# A minibinder on the strand face of a cold-shock domain

The surface this binder covered was a face of β-strands, bordered by loops and short helical turns, with a mix of aromatic, aliphatic, polar and charged side chains. It belongs to a cold-shock domain (CSD)-containing protein from Halobacteriales.

Target sequence, possibly one domain of the protein: MNHESLTKGTVSHVNAASQSGFIETEATAKDVLFLPNAVRDHLPELGEEVTFEMVETRTGPRAAKLSRT

Starting minibinder, 88 residues: MKLYELKERSEELYEAAKTTNSPFEFADELEERVEAVDDVSPKVKRILRRDVAILYGGLEPTDSLTEKRNLLMTIIGSIIEVAEKAMQ

Predicted structure:
Amino acid sequence: MNHESLTKGTVSHVNAASQSGFIETEATAKDVLFLPNAVRDHLPELGEEVTFEMVETRTGPRAAKLSRT
Amino acid sequence: MKLYELKERSEELYEAAKTTNSPFEFADELEERVEAVDDVSPKVKRILRRDVAILYGGLEPTDSLTEKRNLLMTIIGSIIEVAEKAMQ
């Protein structure tokens, strides 16, 4: 039973030049940062619903393994 | 501080970022200046804040000074573009 790491959210910010951005989710009050290593097939669009694995880092939560819902 | 001042300083920082040995100092300055801007909408302020947060988040795990400099230039360029659009 390990899909608690799969979180749903909505992309709230995209910086296409850096292939990075943020996801808003009810799973946490902080926006979740994604970096290029989380992008699998293509960069998600602003407002797109995604699923991801939440990873704790020293600078806050990060999204990994982004997928479209 | 005014948005045009942020844009002008960001242009200077963009050029300086190409050779910096202290990329976190750039992030610190950009954060301070973005927070000080007082003539933009809340929406624009949020976009600027999020670009600064991307910079901090990306600098921390990156080990290569060249990659850190590239991230700096990329994010500073985005800040300049946001400022230009907001001034139109």

All structures and binding changes described here were predicted by computation, and none was observed in an experiment. Each trial made one or two swaps in the running best binder and was compared with it.

## Helices 3 and 4 against the strand face

In trial 1, as a result of G57K and P61Q in the binder's helix 3, predicted affinity decreased. Neither this variant nor the starting design could be placed reliably on the target, so contacts could not explain the drop, and neither swap could be singled out. The starting design remained the running best.

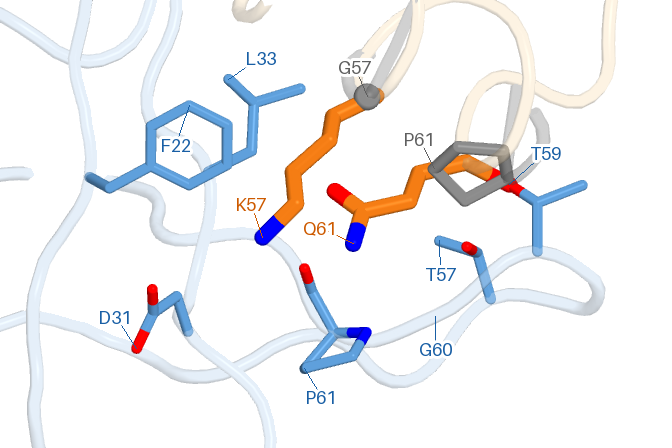
G57K and P61Q near target Phe22, Asp31 and Leu33, with the old binder laid onto the new pose, old side chains gray, new ones orange and target residues blue. Only one of the repeated predictions is pictured each time, with dashes for its possible hydrogen bonds; some don't hold up in repeat predictions, and the text doesn't count them.

In trial 2, when it came to A53E, modelled binding got far better. The binder now took a well-defined position, with its Glu53, on helix 3, lying against the target's strand residue Phe22. Glutamate has two methylene groups ahead of its charge, which plausibly reached a ring that alanine was too short to cover. A53E was carried forward.

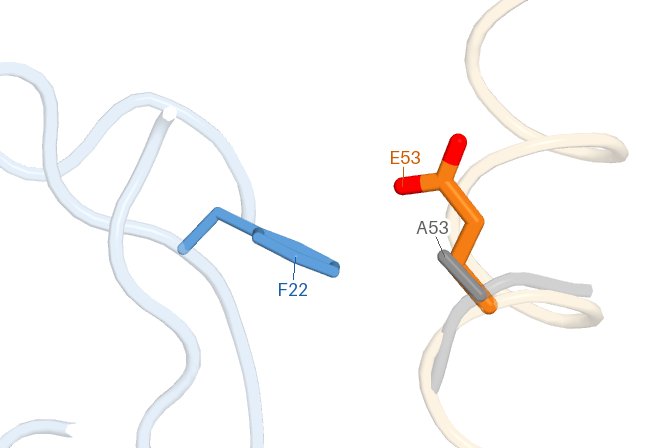
A53E beside target Phe22.

With I75G in trial 3, the binder was predicted to grip the target far worse. Its Ile75, on helix 4, had only grazed target Asn15 and Ser18, yet with glycine there the complex lost its defined arrangement. Glycine favors helices poorly and leaves a cavity, so the damage may have been to the binder's own fold.

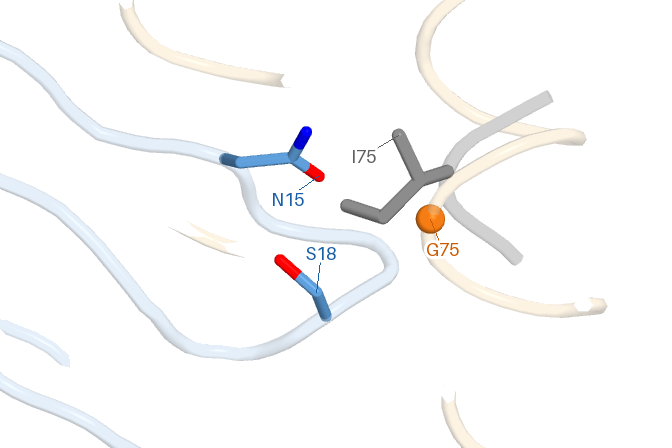
I75G near target Asn15 and Ser18.

Versus the running best, the I54L variant of trial 4 was predicted to be the weaker binder. Ile54, on helix 3, had rested on target Ser20 and Phe22, and leucine added target His13, Asn15 and Gly21 to these. Touching more residues did not help, perhaps because isoleucine's shape fitted the spot better.

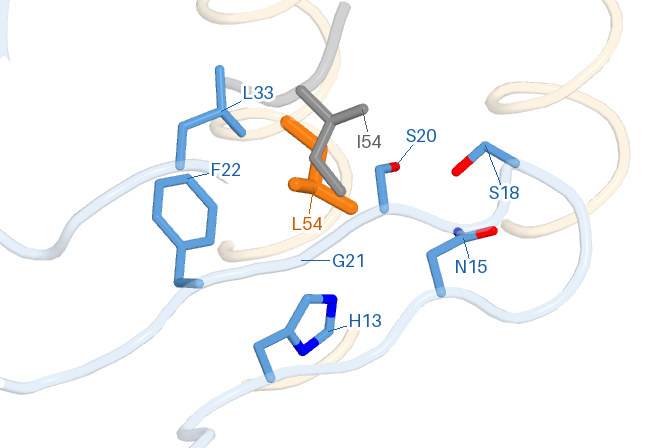
I54L among target His13, Asn15, Ser20, Gly21 and Phe22.

For the G58L variant of trial 5, the modelled interface bound far better. Gly58, on helix 3, had hardly reached the target's loop residue Leu35, whereas leucine nestled against both it and target Pro36. Burying this hydrophobic patch probably helped, as may replacing a glycine within a helix. G58L joined the running best.

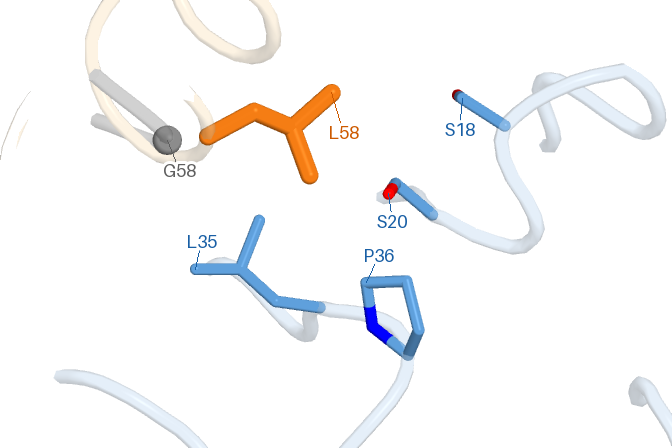
G58L beside target Leu35 and Pro36.

## Along helix 3, from target His13 to Leu35

In trial 6, as a result of I47Y, computed affinity fell steeply. Both isoleucine and tyrosine at this helix 3 position leaned on the target's strand residue His13, so the contacts did not explain the loss.

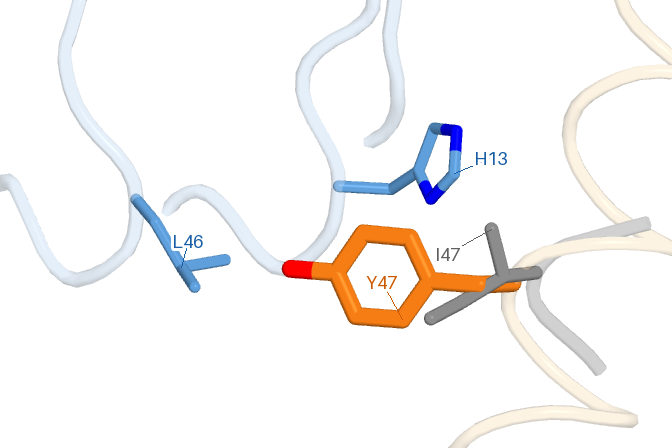
I47Y near target His13 and Leu46.

When it came to R50V and T74L in trial 7, predicted binding got far worse. The binder's Arg50, on helix 3, had lain against target His13, Phe22 and Asp31, forming a salt bridge with the last. Its Thr74, on helix 4, had sat against target Ala17 and Ser18. The variant had no dependable placement, and this trial alone could not divide the blame.

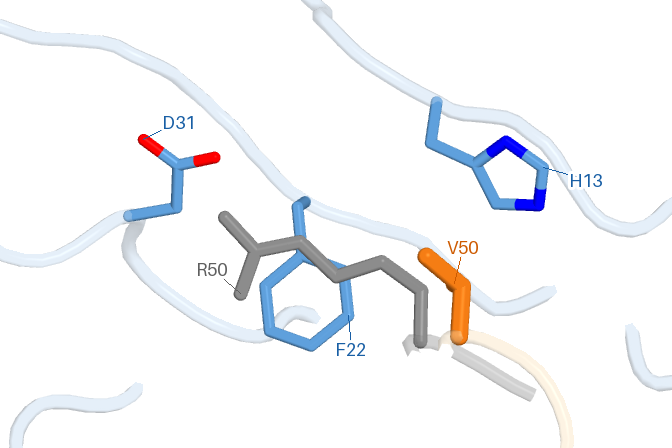
R50V, one of the two swaps, near target His13, Phe22 and Asp31.

With R50V alone in trial 8, the binder was expected to hold the target far less well. Again no reliable complex emerged. Valine is short and nonpolar, and presumably could neither span the target's two rings nor pair with its Asp31. This swap sufficed for a large loss, leaving the effect of T74L unknown.

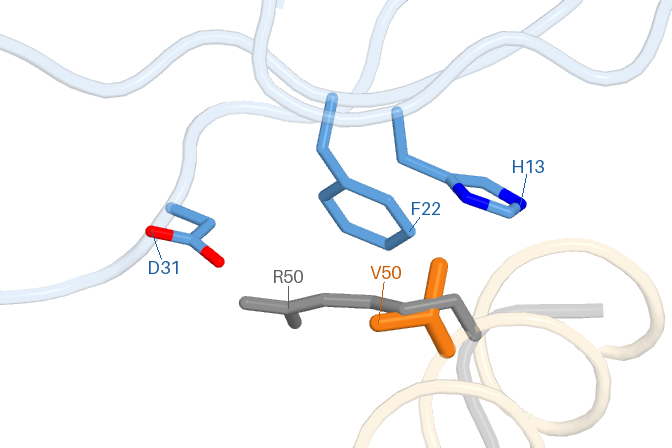
R50V beside target His13, Phe22 and Asp31.

Versus the running best, the L58I variant of trial 9 was computed to be much the weaker binder. Both isomers met target Leu35 and Pro36, so the contacts offered no explanation. Isoleucine branches closer to the backbone, which may have suited the helix or the patch less well.

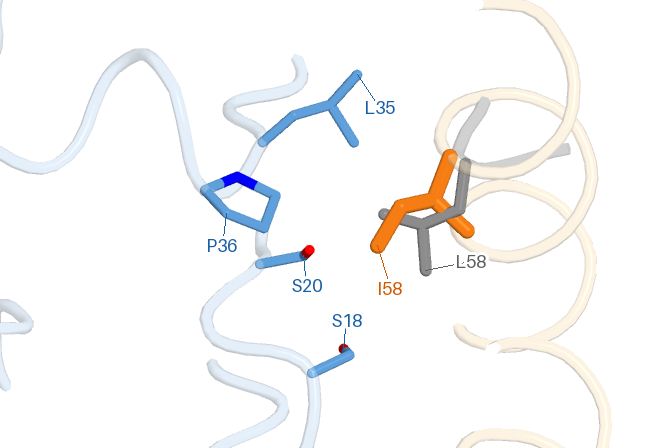
L58I beside target Leu35 and Pro36.

For the I54Q variant of trial 10, the interface was predicted to bind far worse. The binder shifted to a different pose, in which its Gln54 still touched target Phe22 but left Ser20 and hydrogen-bonded to the backbone of target Asp31. The new bond apparently could not make up for isoleucine's nonpolar fit.

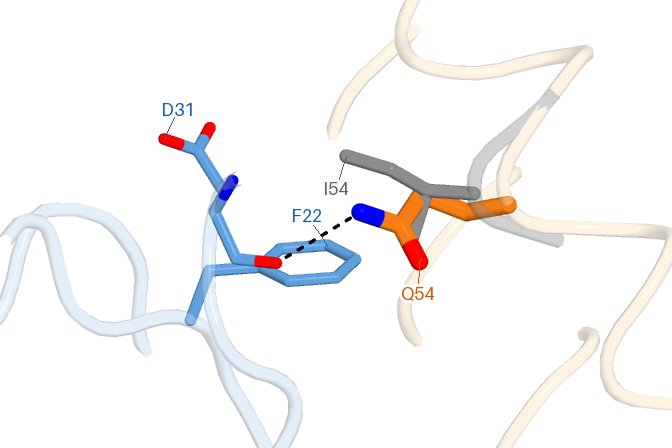
I54Q near target Phe22 and Asp31, with the old binder laid onto the new pose.

## Helix 3 and the target's charged residues

In trial 11, as a result of G57A, modelled affinity increased. Gly57, on helix 3, had only brushed target Leu33, Leu35 and Arg62, while alanine set its methyl group against Leu35. Nearby, binder Glu60 gained a salt bridge with the target's loop residue Arg58. Closer packing and a steadier helix may both have contributed, and G57A was kept.

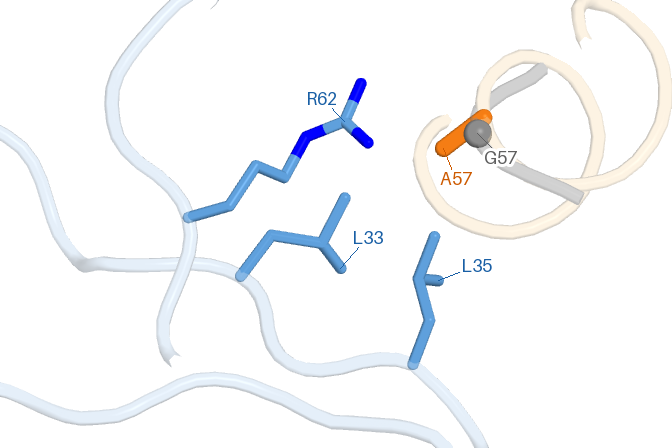
G57A among target Leu33, Leu35 and Arg62.

When it came to R50Q and P61E in trial 12, computed binding got better. Binder Gln50 stayed against target His13 and Phe22 and replaced the salt bridge to Asp31 with a hydrogen bond. Further along helix 3, Pro61 had made no lasting contact, whereas Glu61 formed a salt bridge with target Arg62. Binder Ile47 also lost touch with target His13. Both swaps were carried forward, though neither could be credited alone.

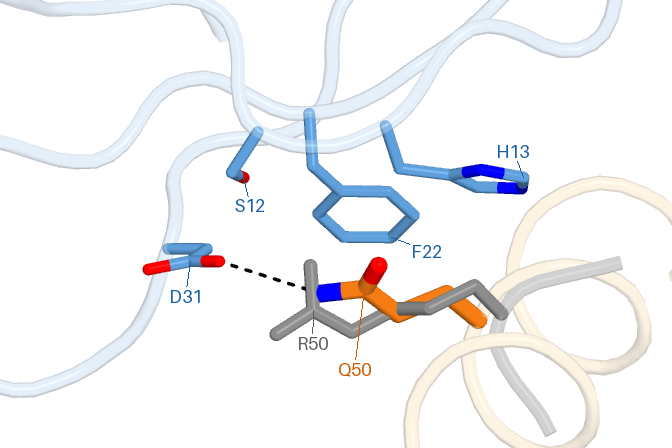
R50Q, one of the two swaps, near target His13, Phe22 and Asp31.

With E53I in trial 13, the binder was predicted to grip about the same. Its Glu53 by now had a salt bridge with target Lys30 as well as its contact with target Phe22, and isoleucine kept only the latter. This suggested that covering the ring mattered more than the charge. Glu53 stayed.

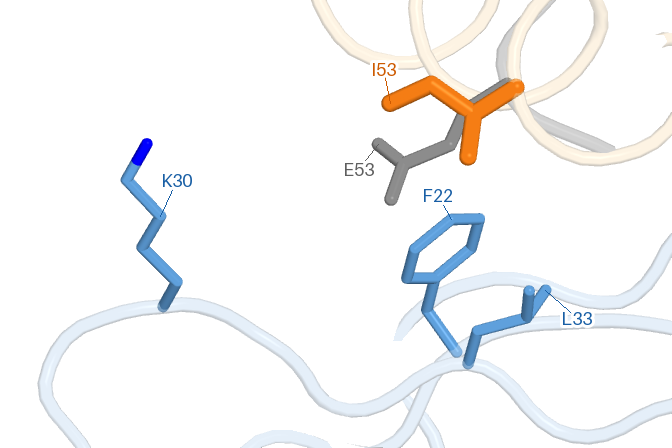
E53I near target Phe22, Lys30 and Leu33.

## The helix 4 flank, the center and the rim

Versus the running best, the I75F variant of trial 14 was expected to bind more weakly. Phenylalanine gave up isoleucine's faint contacts with target Asn15 and Ser18, and binder Thr74 came away from target Ser18. The bulky ring may have nudged helix 4 out of place.

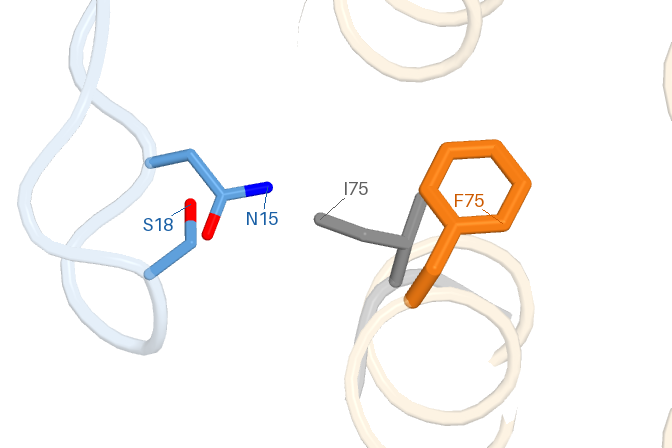
I75F near target Asn15 and Ser18.

For the I54Q variant of trial 15, built on the updated running best, the modelled interface bound far worse. Binder Ile54 had still rested on target Ser20 and Phe22, and with glutamine the binder found no convincing position. The swaps kept since trial 10 had evidently not made room for an amide here.

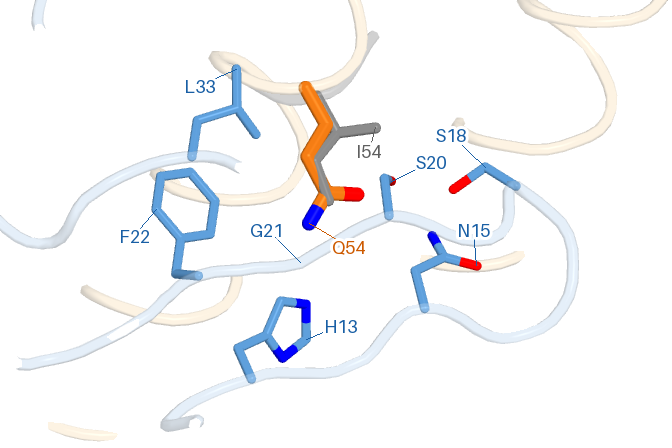
I54Q among target Asn15, Ser20, Gly21 and Phe22.

In trial 16, after R46K, predicted affinity held about level. Arg46, on helix 3, had no consistent partner on the target, whereas lysine formed salt bridges with target Glu24 and Asp31. Exposed charge pairs often barely repay the cost of shedding water, which may have been the case here. Arg46 stayed.

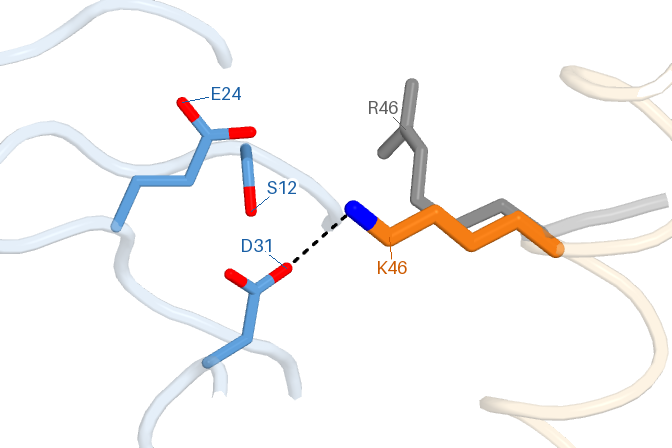
R46K near target Ser12, Glu24 and Asp31.

When it came to S78Y in trial 17, computed binding got far worse. Ser78, on helix 4, had hydrogen-bonded to target Asn15. Tyrosine instead pressed against that residue and bonded to the backbone of target Val14, while binder Gln50 gained a hydrogen bond to target His13. Despite these additions, the ring was probably too large for a spot that suited serine.

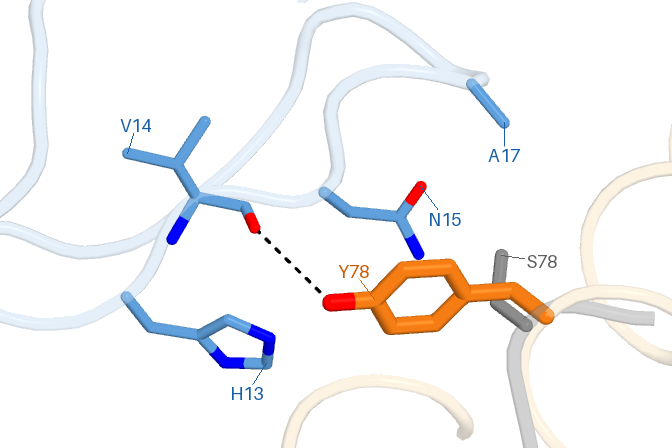
S78Y among target His13, Val14, Asn15 and Ala17.

With E61Q in trial 18, the binder's predicted grip was about unchanged. The salt bridge from its Glu61 to target Arg62 gave way to glancing contacts with target Leu35 and Arg62, so that charge pair seemed dispensable. Glu61 stayed.

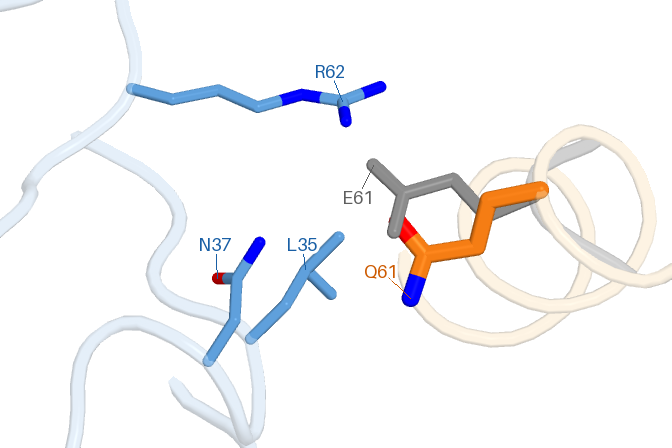
E61Q near target Leu35, Asn37 and Arg62.

## The whole interface

The best design overall was that of trial 12, carrying R50Q, A53E, G57A, G58L and P61E. It was predicted to bind far better than the start, through a confidently modelled interface.

Final sequence: MKLYELKERSEELYEAAKTTNSPFEFADELEERVEAVDDVSPKVKRILRQDVEILYALLEETDSLTEKRNLLMTIIGSIIEVAEKAMQ

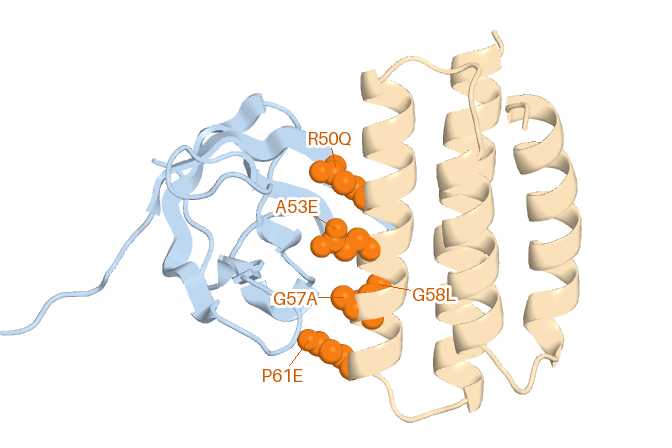
The final complex, with the target pale blue, the binder pale orange and the side chains that differ from the start as orange spheres.

The predictions favored an interface carried mainly by helix 3. Over target Phe22, they preferred isoleucine at binder position 54 and a side chain long enough to reach the ring at 53, whether glutamate or isoleucine. Position 50 suited a long polar residue, glutamine or arginine, able to cover target His13 and Phe22 while bonding to Asp31. Against target Leu35, they favored alanine at binder position 57 and leucine at 58.

Around this center, binder Asp51, never varied, hydrogen-bonded to target His13 and Asn15. Helix 4 contributed Thr74 against target Ala17 and Ser18, and the small Ser78 bonded to target Asn15. Binder Glu60 paired with target Arg58 but went untested, while salt bridges from binder positions 46, 53 and 61 made little predicted difference.

The predictions disfavored valine at binder position 50, leucine or glutamine at 54, isoleucine at 58, glycine at 75, and the aromatic rings tried at 47, 75 and 78. On this surface, they rewarded well-fitting side chains over target Phe22 and Leu35 more than extra contacts or charges.